The target is a Uma2 family endonuclease from Chloroflexota.

Target sequence: MASRARTTGGRTPGGPGRRRPEEAAMTTLQTGTKLTYEEYLETPETMVRCEVVDGEVIVAGPSLYHQTISGNINEPVRAFVRRNRLGRVFYAPVDVIVRRDPLRVRQPDLLFVSNERASILGERIEGGPDLVVEIIPTSNTRAEIESRLADYASLNVRECWLVYPQLHAVEVLRLEGGEWHRAYIRGAGESVESAVLPGLELQITEIFEDA

Starting binder sequence: SDEDEKKIMKNMIIKSLVAFELSLVAILENSDDDSDEDKIIEKIIEIILELLVEIELDDDFLDN

This is the structural model for those sequences.
């Protein structure tokens, strides 16, 4: 809801405001109470990346090199998708509702939704994008990555890019028969291509430029 | 500490494998054709990158 600057007054004195996602995380830690889908929808929009894993809110902020890599991927992908009128591109923070109960919400670093899947687009994304890109910090464990991939598989996401900053490498996974299979992993001197965006080609060196 | 030493050694191993991979990339960039030898080198590069990902994600690397 749009708010206008006026002297008509805002909220009534003493009334509770909406809790932000990071405030909900603090409440969950203190009580062990899990955040429900309905409670999540009532939270105000935030620019802070927050995911929900079985009702527990996880807050993460990206590093500067993460933002640089994200921009280097987002710019050419968005340009390609817009030029060819293929669908929509979003980047974190953006909610992908994996499951309402127990609540699971992922915020991929970048995602593409084709025109064929446009029905998943509402105020939040409820369904599987065609492409998801995840930039993997060195602090991520295999279990955390596998948990994300399982969520994306449950939504029938078609292709996932795992971007490894320390290695200057991109791993491309494709969902086949409900399971992720590595199409390839590529590094310096090579390019990354997408089966869901035929004709898109990003040079690996350009993905990691200035990072 | 032992954990710090393992992280340093893991990073050194990663850097060594990256340096080897890059040397193979340089051989390909200086090649004029798509020979059978070049295809073997390309496959070796892919295997090295696969190994690098396995090492990167293995929290227990060097624990035996």
């Amino acid at each position: 809801m749009a708010s206008r600057a006026r002297t008509t007054g805002g909220r009534t004195p003493g009334g509770p405001g909406r809790r932000r996602p990071e405030e909900a995380a603090m409440t969950t830690l203190q009580t062990g109470t899990k955040l429900t889908y309905e409670e999540y929808l009532e939270t105000p929009e935030t620019m802070v990346r927050c995911e929900v894993v079985d009702g527990e809110v996880i807050v993460a902020g990206p590093s500067l090199y993460h933002q640089t890599i994200s921009g280097n991927i987002n710019e050419p992908v968005r340009a390609f998708v817009r030029r060819n009128r293929l669908g929509r591109v979003f980047y974190a923070p953006v909610d992908v509702i994996v499951r309402r109960d127990p609540l699971r919400v992922r915020q991929p670093d970048l995602l593409f939704v084709s025109n064929e899947r446009a029905s998943i687009l509402g105020e939040r994304i409820e369904g599987g994008p065609d492409l998801v890109v995840e930039i993997i910090p060195t602090s991520n464990t295999r279990a955390e990555i596998e948990s994300r991939l399982a969520d994306y598989a449950s939504l029938n996401v078609r292709e996932c890019w795992l971007v490894y900053p320390q290695l200057h490498a991109v791993e491309v996974l494709r969902l086949e028969g409900g399971e992720w299979h590595r199409a390839y992993i590529r590094g310096a001197g090579e390019s990354v291509e997408s089966a869901v965006l035929p004709g898109l080609e990003l040079q690996i060196t350009e993905i990691f430029e200035d990072a | 500490s032992d954990e710090d030493e393992k992280k340093i050694m893991k990073n050194m191993i990663i850097k060594s494998l990256v340096a080897f991979e890059l040397s193979l990339v340089a051989i390909l960039e200086n090649s004029d054709d798509d020979s059978d030898e070049d295809k073997i080198i390309e496959k070796i590069i892919e295997i090295i990158l696969e190994l690098l990902v396995e090492i990167e994600l293995d929290d227990d690397f060097l624990d035996n």

All structures and changes in binding described here come from computer prediction, with nothing measured in the lab.

## Round 1: V53K/E56A

The binder's Val53, in helix 2, rests against the target's Tyr164 and Ile185, while its Glu56 grazes Thr138, Gln166 and Leu167. Predicted affinity decreases sharply from the starting design, which remains the running best. The variant cannot be placed reliably on the target. A charged lysine is plausibly unwelcome on this hydrophobic patch, though the two swaps are not separated.

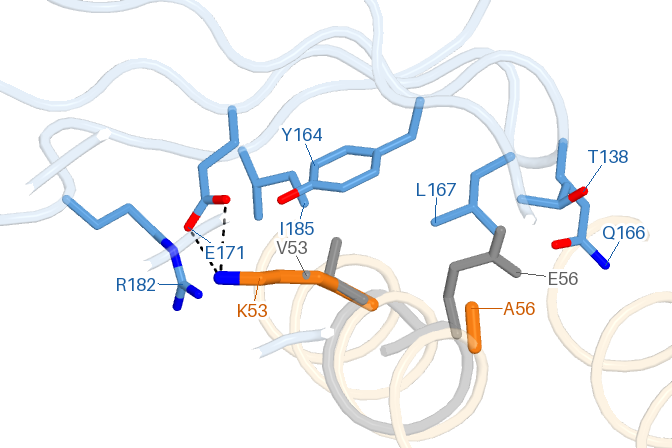
V53K/E56A near the target's Tyr164, Leu167 and Ile185, with old side chains gray, new ones orange and target residues blue. These views use one predicted model apiece and draw its polar contacts as dashes; the discussion ignores those that don't recur across predictions.

## Round 2: L49Y

Leu49, also in the binder's helix 2, lies against the target's Ile185 and Arg186. With tyrosine there, predicted affinity decreases, and the swap is dropped. No dependable bound structure emerges, so it is only a guess that the rigid ring fits less well than leucine.

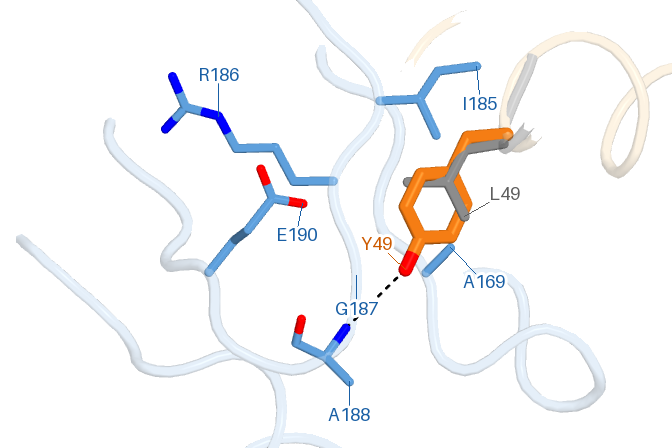
L49Y beside the target's Ile185, Arg186 and Gly187.

## Round 3: L52M/L57I

The binder's Leu52 contacts the target's Leu167, and its Leu57 meets Arg142, Ile145 and Tyr164. Predicted affinity is essentially unchanged, so the starting design stays. Met52 still reaches Leu167, while Ile57 gives up Tyr164 and forms a backbone-to-backbone hydrogen bond with Arg142. Both side chains remain hydrophobic and similar in size, which may be why the pair is tolerated.

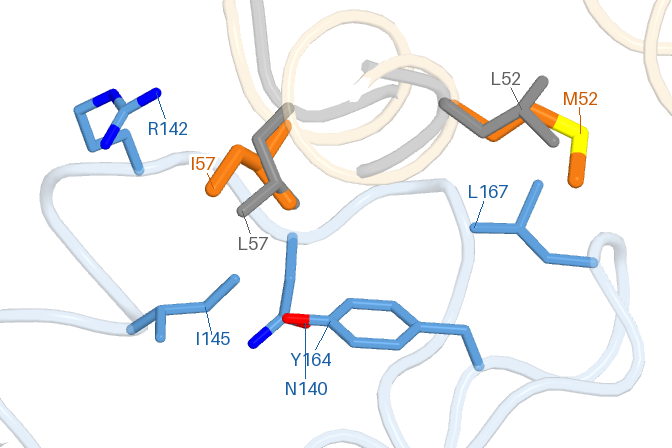
L52M/L57I with the target's Arg142, Ile145, Tyr164 and Leu167.

## Round 4: E56Q

Glu56 of the binder makes only light contact with the target's Thr138, Gln166 and Leu167. Predicted affinity increases, and E56Q enters the running best. Gln56 brushes those residues plus Ile136, Pro137 and Tyr164, although the binder's Leu57 loses Tyr164. This patch is uncharged and largely hydrophobic, so a neutral amide probably costs less to bring close than a carboxylate.

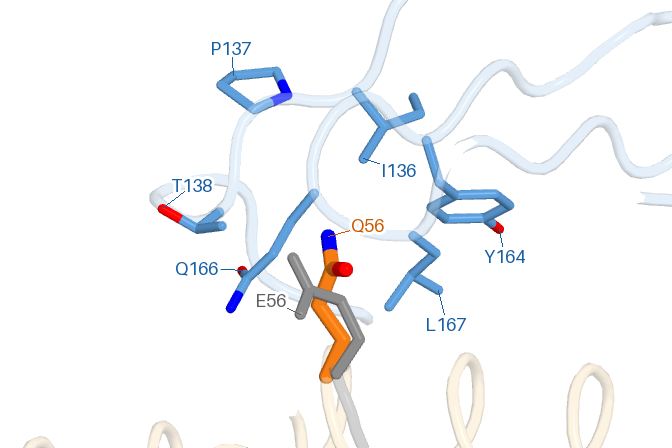
E56Q among the target's Ile136, Pro137, Thr138, Tyr164, Gln166 and Leu167.

## Round 5: L22F/L49A/L57V

In helix 1, the binder's Leu22 skims the target's Ala188. Its Leu49 covers Ile185 and Arg186, and its Leu57 meets Arg142 and Ile145. The three swaps decrease predicted affinity and are set aside.

Phe22 lies against the target's His168 and Ala188, and Val57 keeps both partners while adding a backbone hydrogen bond with Arg142. Ala49, however, only just reaches Ile185. That lost hydrophobic cover is a plausible cost, but no swap is isolated.

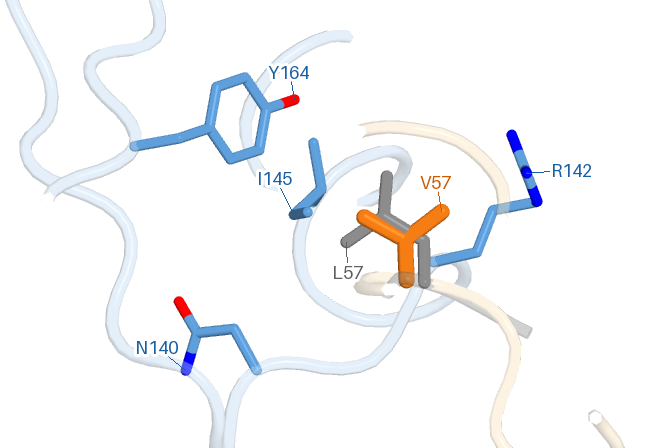
L57V near the target's Arg142, Ile145 and Tyr164.

## Round 6: L49I/E50D

The binder's Leu49 sits on the target's Ile185 and Arg186, and in the running best its Glu50 only grazes Arg182 and Ile185. Predicted affinity decreases, and neither swap is kept. Asp50 forms a salt bridge with Arg182, but Ile49 retains only Ile185. Branching nearer the backbone may spoil the fit, and an exposed salt bridge often gains little over hydration.

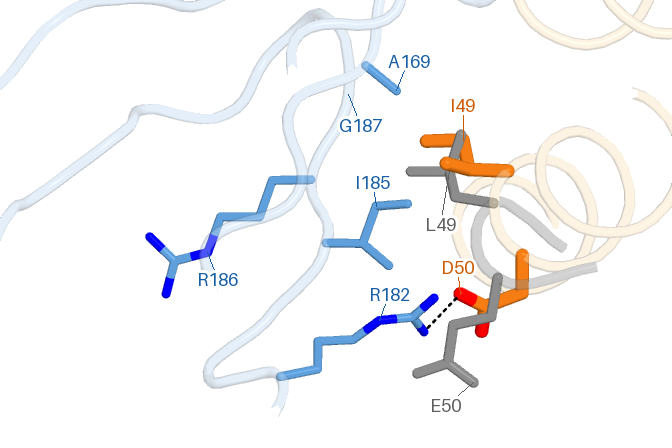
L49I/E50D facing the target's Arg182, Ile185 and Arg186.

## Round 7: V53N

This swap alters only the binder's Val53, which contacts the target's Tyr164 and Ile185. The result is a large decrease in predicted affinity, and valine stays. As in round 1, no trustworthy bound arrangement is found. Asparagine is close to valine in size, which suggests that the trouble is a polar group on a hydrophobic surface.

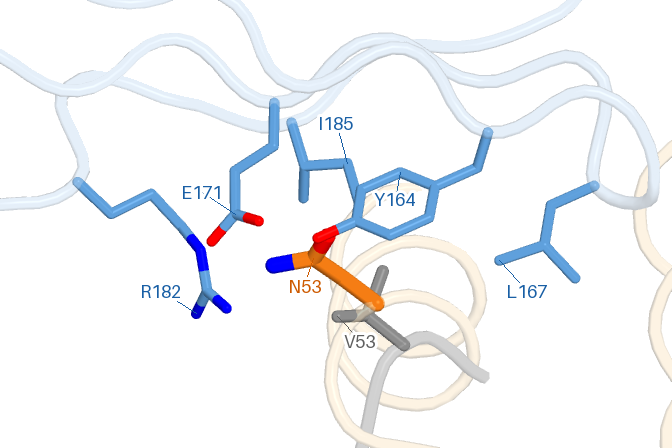
V53N, laid onto the earlier design's pose, near the target's Tyr164 and Ile185.

## Round 8: E21F

Glu21, in the binder's helix 1, lightly touches the target's loop at Ala188. Predicted affinity decreases with phenylalanine, so the running best holds. Phe21 lies against both Gly187 and Ala188, and this added contact does not explain the loss. Perhaps so small a stretch of loop offers a large ring little shelter from water.

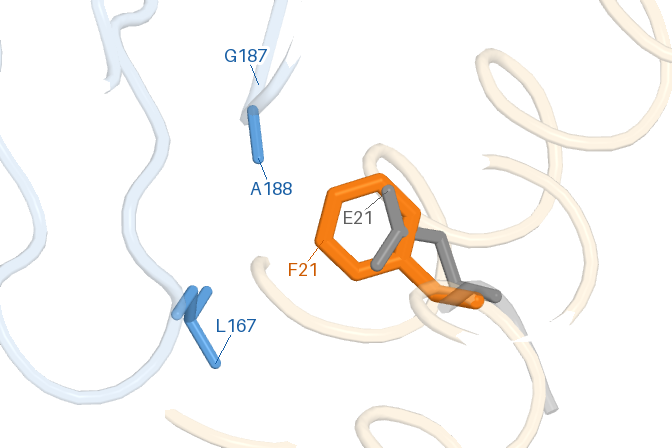
E21F beside the target's Leu167, Gly187 and Ala188.

## Round 9: V25A

The binder's Val25 also just reaches the target's Ala188. Trimming it leaves predicted affinity about level, and the swap is not adopted. Ala25 makes the same faint contact. Elsewhere, the binder's Val18 gains the target's Leu167 and its Val53 loses Ile185. Valine's extra methyl groups seem to contribute little here.

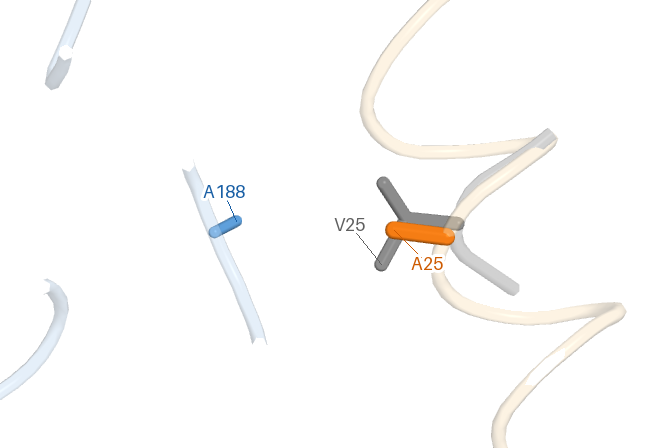
V25A next to the target's Ala188.

## Round 10: E50Q/L52I

Glu50 of the binder brushes the target's Arg182 and Ile185, while Leu52 leans on Leu167. Predicted affinity decreases steeply, and the pair is discarded. Gln50 settles against Arg182 and Ile185 and Ile52 keeps Leu167, but the binder's Val53 loses Ile185. That loss also occurs in round 9 without harm, so the contacts do not account for the drop. Removing a negative charge near Arg182 or changing the shape at position 52 could contribute.

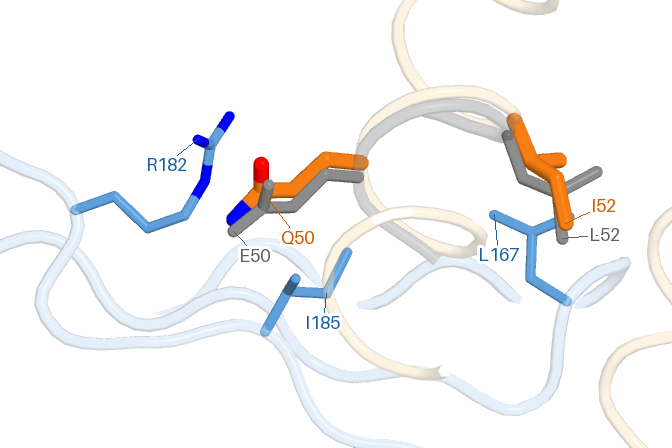
E50Q/L52I with the target's Leu167, Arg182 and Ile185.

## Round 11: L49I/Q56S/L57F

The binder's Leu49 contacts the target's Ile185 and Arg186, its Gln56 skims the patch around Tyr164, and its Leu57 meets Arg142 and Ile145. A large decrease in predicted affinity follows, leaving the running best as it is.

Ile49 keeps both partners this time, but Ser56 only grazes Leu167. Phe57 leaves Arg142 and lies against Ile136, Asn140, Ile145 and Tyr164. A short serine may leave the patch poorly covered, with the neighboring ring unable to compensate, though any of the three swaps could be responsible.

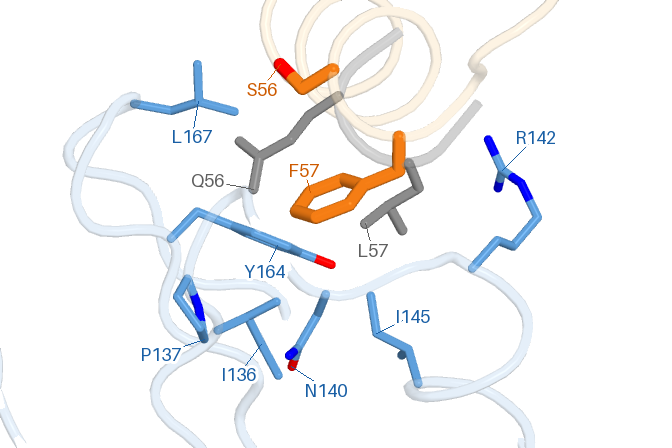
Q56S/L57F near the target's Ile136, Arg142, Ile145, Tyr164 and Leu167.

## Round 12: E46I/L49F

Glu46 of the binder is in marginal contact with the target's Ile185, and Leu49 rests on Ile185 and Arg186. Together the swaps decrease predicted affinity, and both are dropped. Ile46 finds no consistent partner, while Phe49 spreads over Ala169, Ile185, Arg186 and Gly187. The broader contact does not explain the result. An exposed isoleucine may be costly, or a ring may fit poorly at position 49, as round 2 suggests.

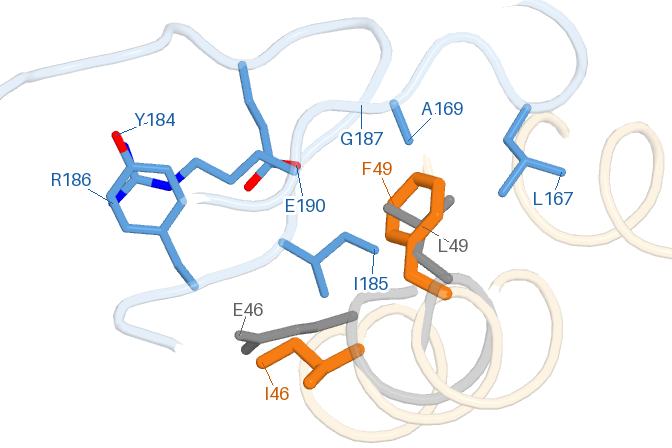
E46I/L49F near the target's Ala169, Ile185, Arg186 and Gly187.

## Round 13: Q56F/D60H

The binder's Gln56 lightly touches the target's Ile136, Pro137, Thr138, Tyr164, Gln166 and Leu167. Its Asp60, in the loop after helix 2, has no lasting contact. Predicted affinity increases, and both swaps join the running best.

Phe56 presses against all of those residues except Pro137, while His60 stays free of the target. The binder's Ile14 and Val18 also gain Leu167, and its Glu21 gains Gly187. An aromatic ring covering the largely hydrophobic patch is a likely explanation, but the charge removed at position 60 could matter too.

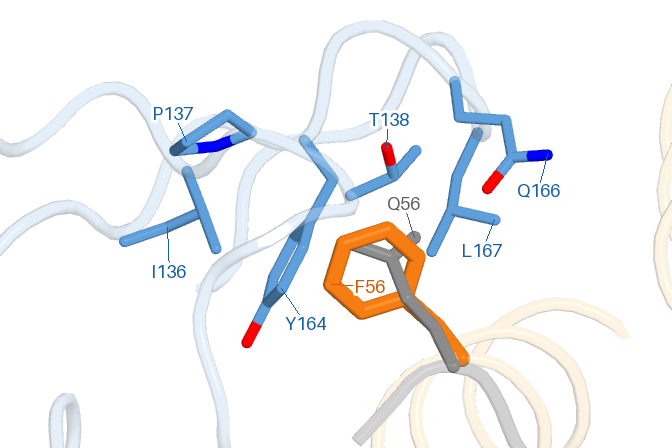
Q56F among the target's Ile136, Thr138, Tyr164, Gln166 and Leu167.

## Round 14: K15D/L52G

Lys15, in the binder's helix 1, has no regular partner on the target, whereas Leu52 sits against the target's Leu167. Predicted affinity decreases, so neither swap goes forward. Asp15 brushes Gln166, and Gly52 scarcely reaches Leu167. The binder's Phe56 also loses Leu167, and its Leu49 loses Gly187. Glycine removes a hydrophobic side chain and tends to loosen helices, making it a plausible cause, although Asp15 is not ruled out.

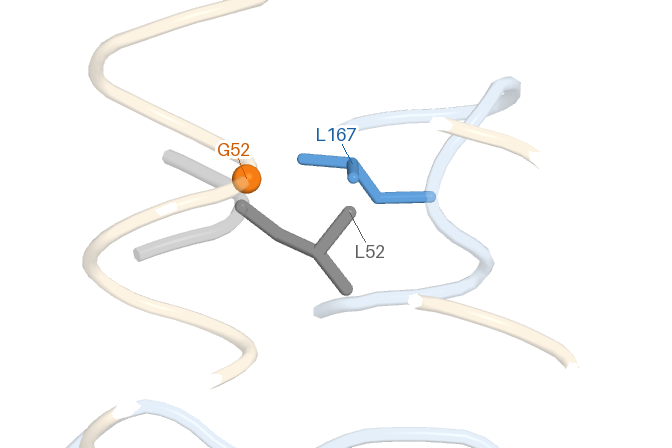
L52G beside the target's Leu167.

## Round 15: K15N/L22F/V25A

In the running best, the binder's Lys15 makes no stable contact, its Leu22 rests on the target's Ala188, and its Val25 on Gly189. This combination increases predicted affinity and becomes the running best.

Asn15 grazes Gln166, Phe22 spans His168 and Ala188, and Ala25 moves onto Ala188. The binder's Glu21 shifts from Gly187 to Ala188, and its Ile14 loses Leu167. A larger ring paired with a smaller neighbor may seat helix 1 better against the loop. No swap can take sole credit, since V25A alone is neutral in round 9 and L22F belongs to a losing set in round 5.

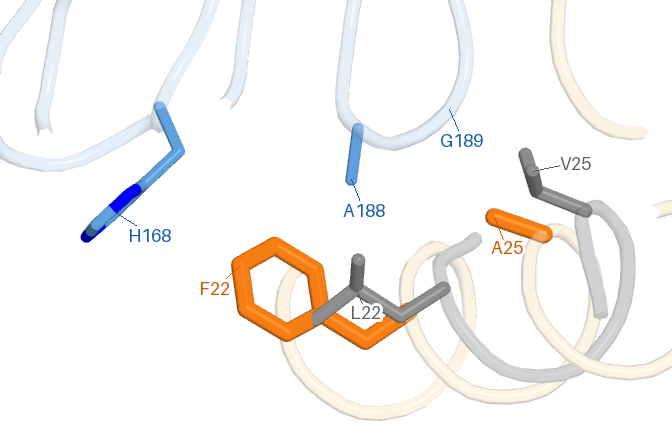
L22F/V25A against the target's His168, Ala188 and Gly189.

## Round 16: E21R

The binder's Glu21 now lies against the target's Ala188 and hydrogen-bonds to its backbone. With arginine, predicted affinity decreases, and glutamate is retained. Arg21 also bonds to that backbone and adds contact with Gly187, but the binder's Ala25 loses Ala188. As with phenylalanine in round 8, a bulkier side chain may sit awkwardly on the loop, or the negative charge may be missed.

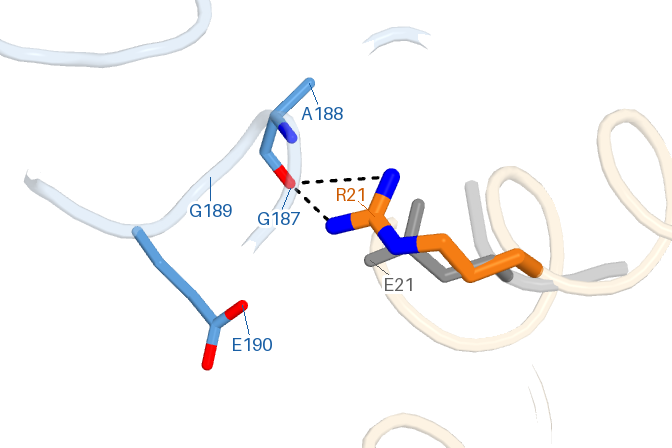
E21R along the target's Gly187, Ala188, Gly189 and Glu190.

## What the predictions favor

The best design overall comes from round 15 and carries K15N/L22F/V25A/E56F/D60H. Its interface is modelled with confidence, and its predicted affinity is far above that of the starting design.

Final binder sequence: SDEDEKKIMKNMIINSLVAFEFSLAAILENSDDDSDEDKIIEKIIEIILELLVEIFLDDHFLDN

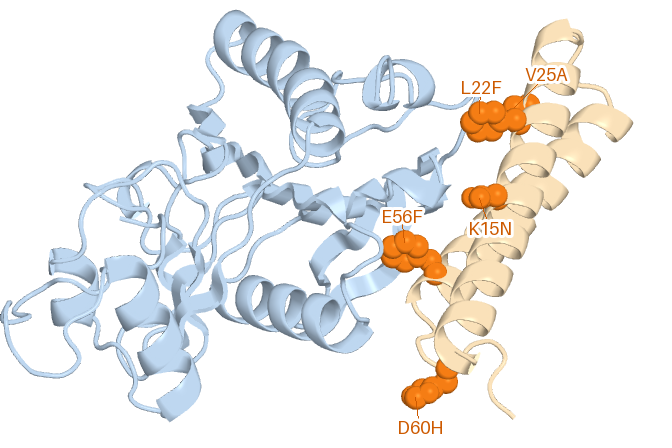
The final complex, with the target pale blue, the binder pale orange and side chains that differ from the start as orange spheres.

The predictions favor a hydrophobic face on the binder's helix 2. It places Val53 on the target's Tyr164 and Ile185, Leu49 along Ile185 to Gly187, Leu52 on Leu167 and Leu57 against Arg142. Position 56 does better neutral than acidic, and the best design uses phenylalanine there to cover the patch around Ile136, Tyr164 and Leu167. Every variant that replaces Leu49 or Glu50 fares worse, though mostly alongside other swaps.

On helix 1, the favored arrangement has Asn11 hydrogen-bonding to the target's Gln166, with hydrophobic Ile14 and Val18 against Gln166 and Leu167. Glu21, aromatic Phe22 and small Ala25 gather around the target's Ala188, with Phe22 also reaching His168.

The predictions argue against polar or charged side chains at binder position 53, and against bulky replacements at 21 and 49. With less certainty, they disfavor very small residues at 49, 52 and 56. Extra contacts or a new salt bridge do not by themselves assure higher predicted affinity.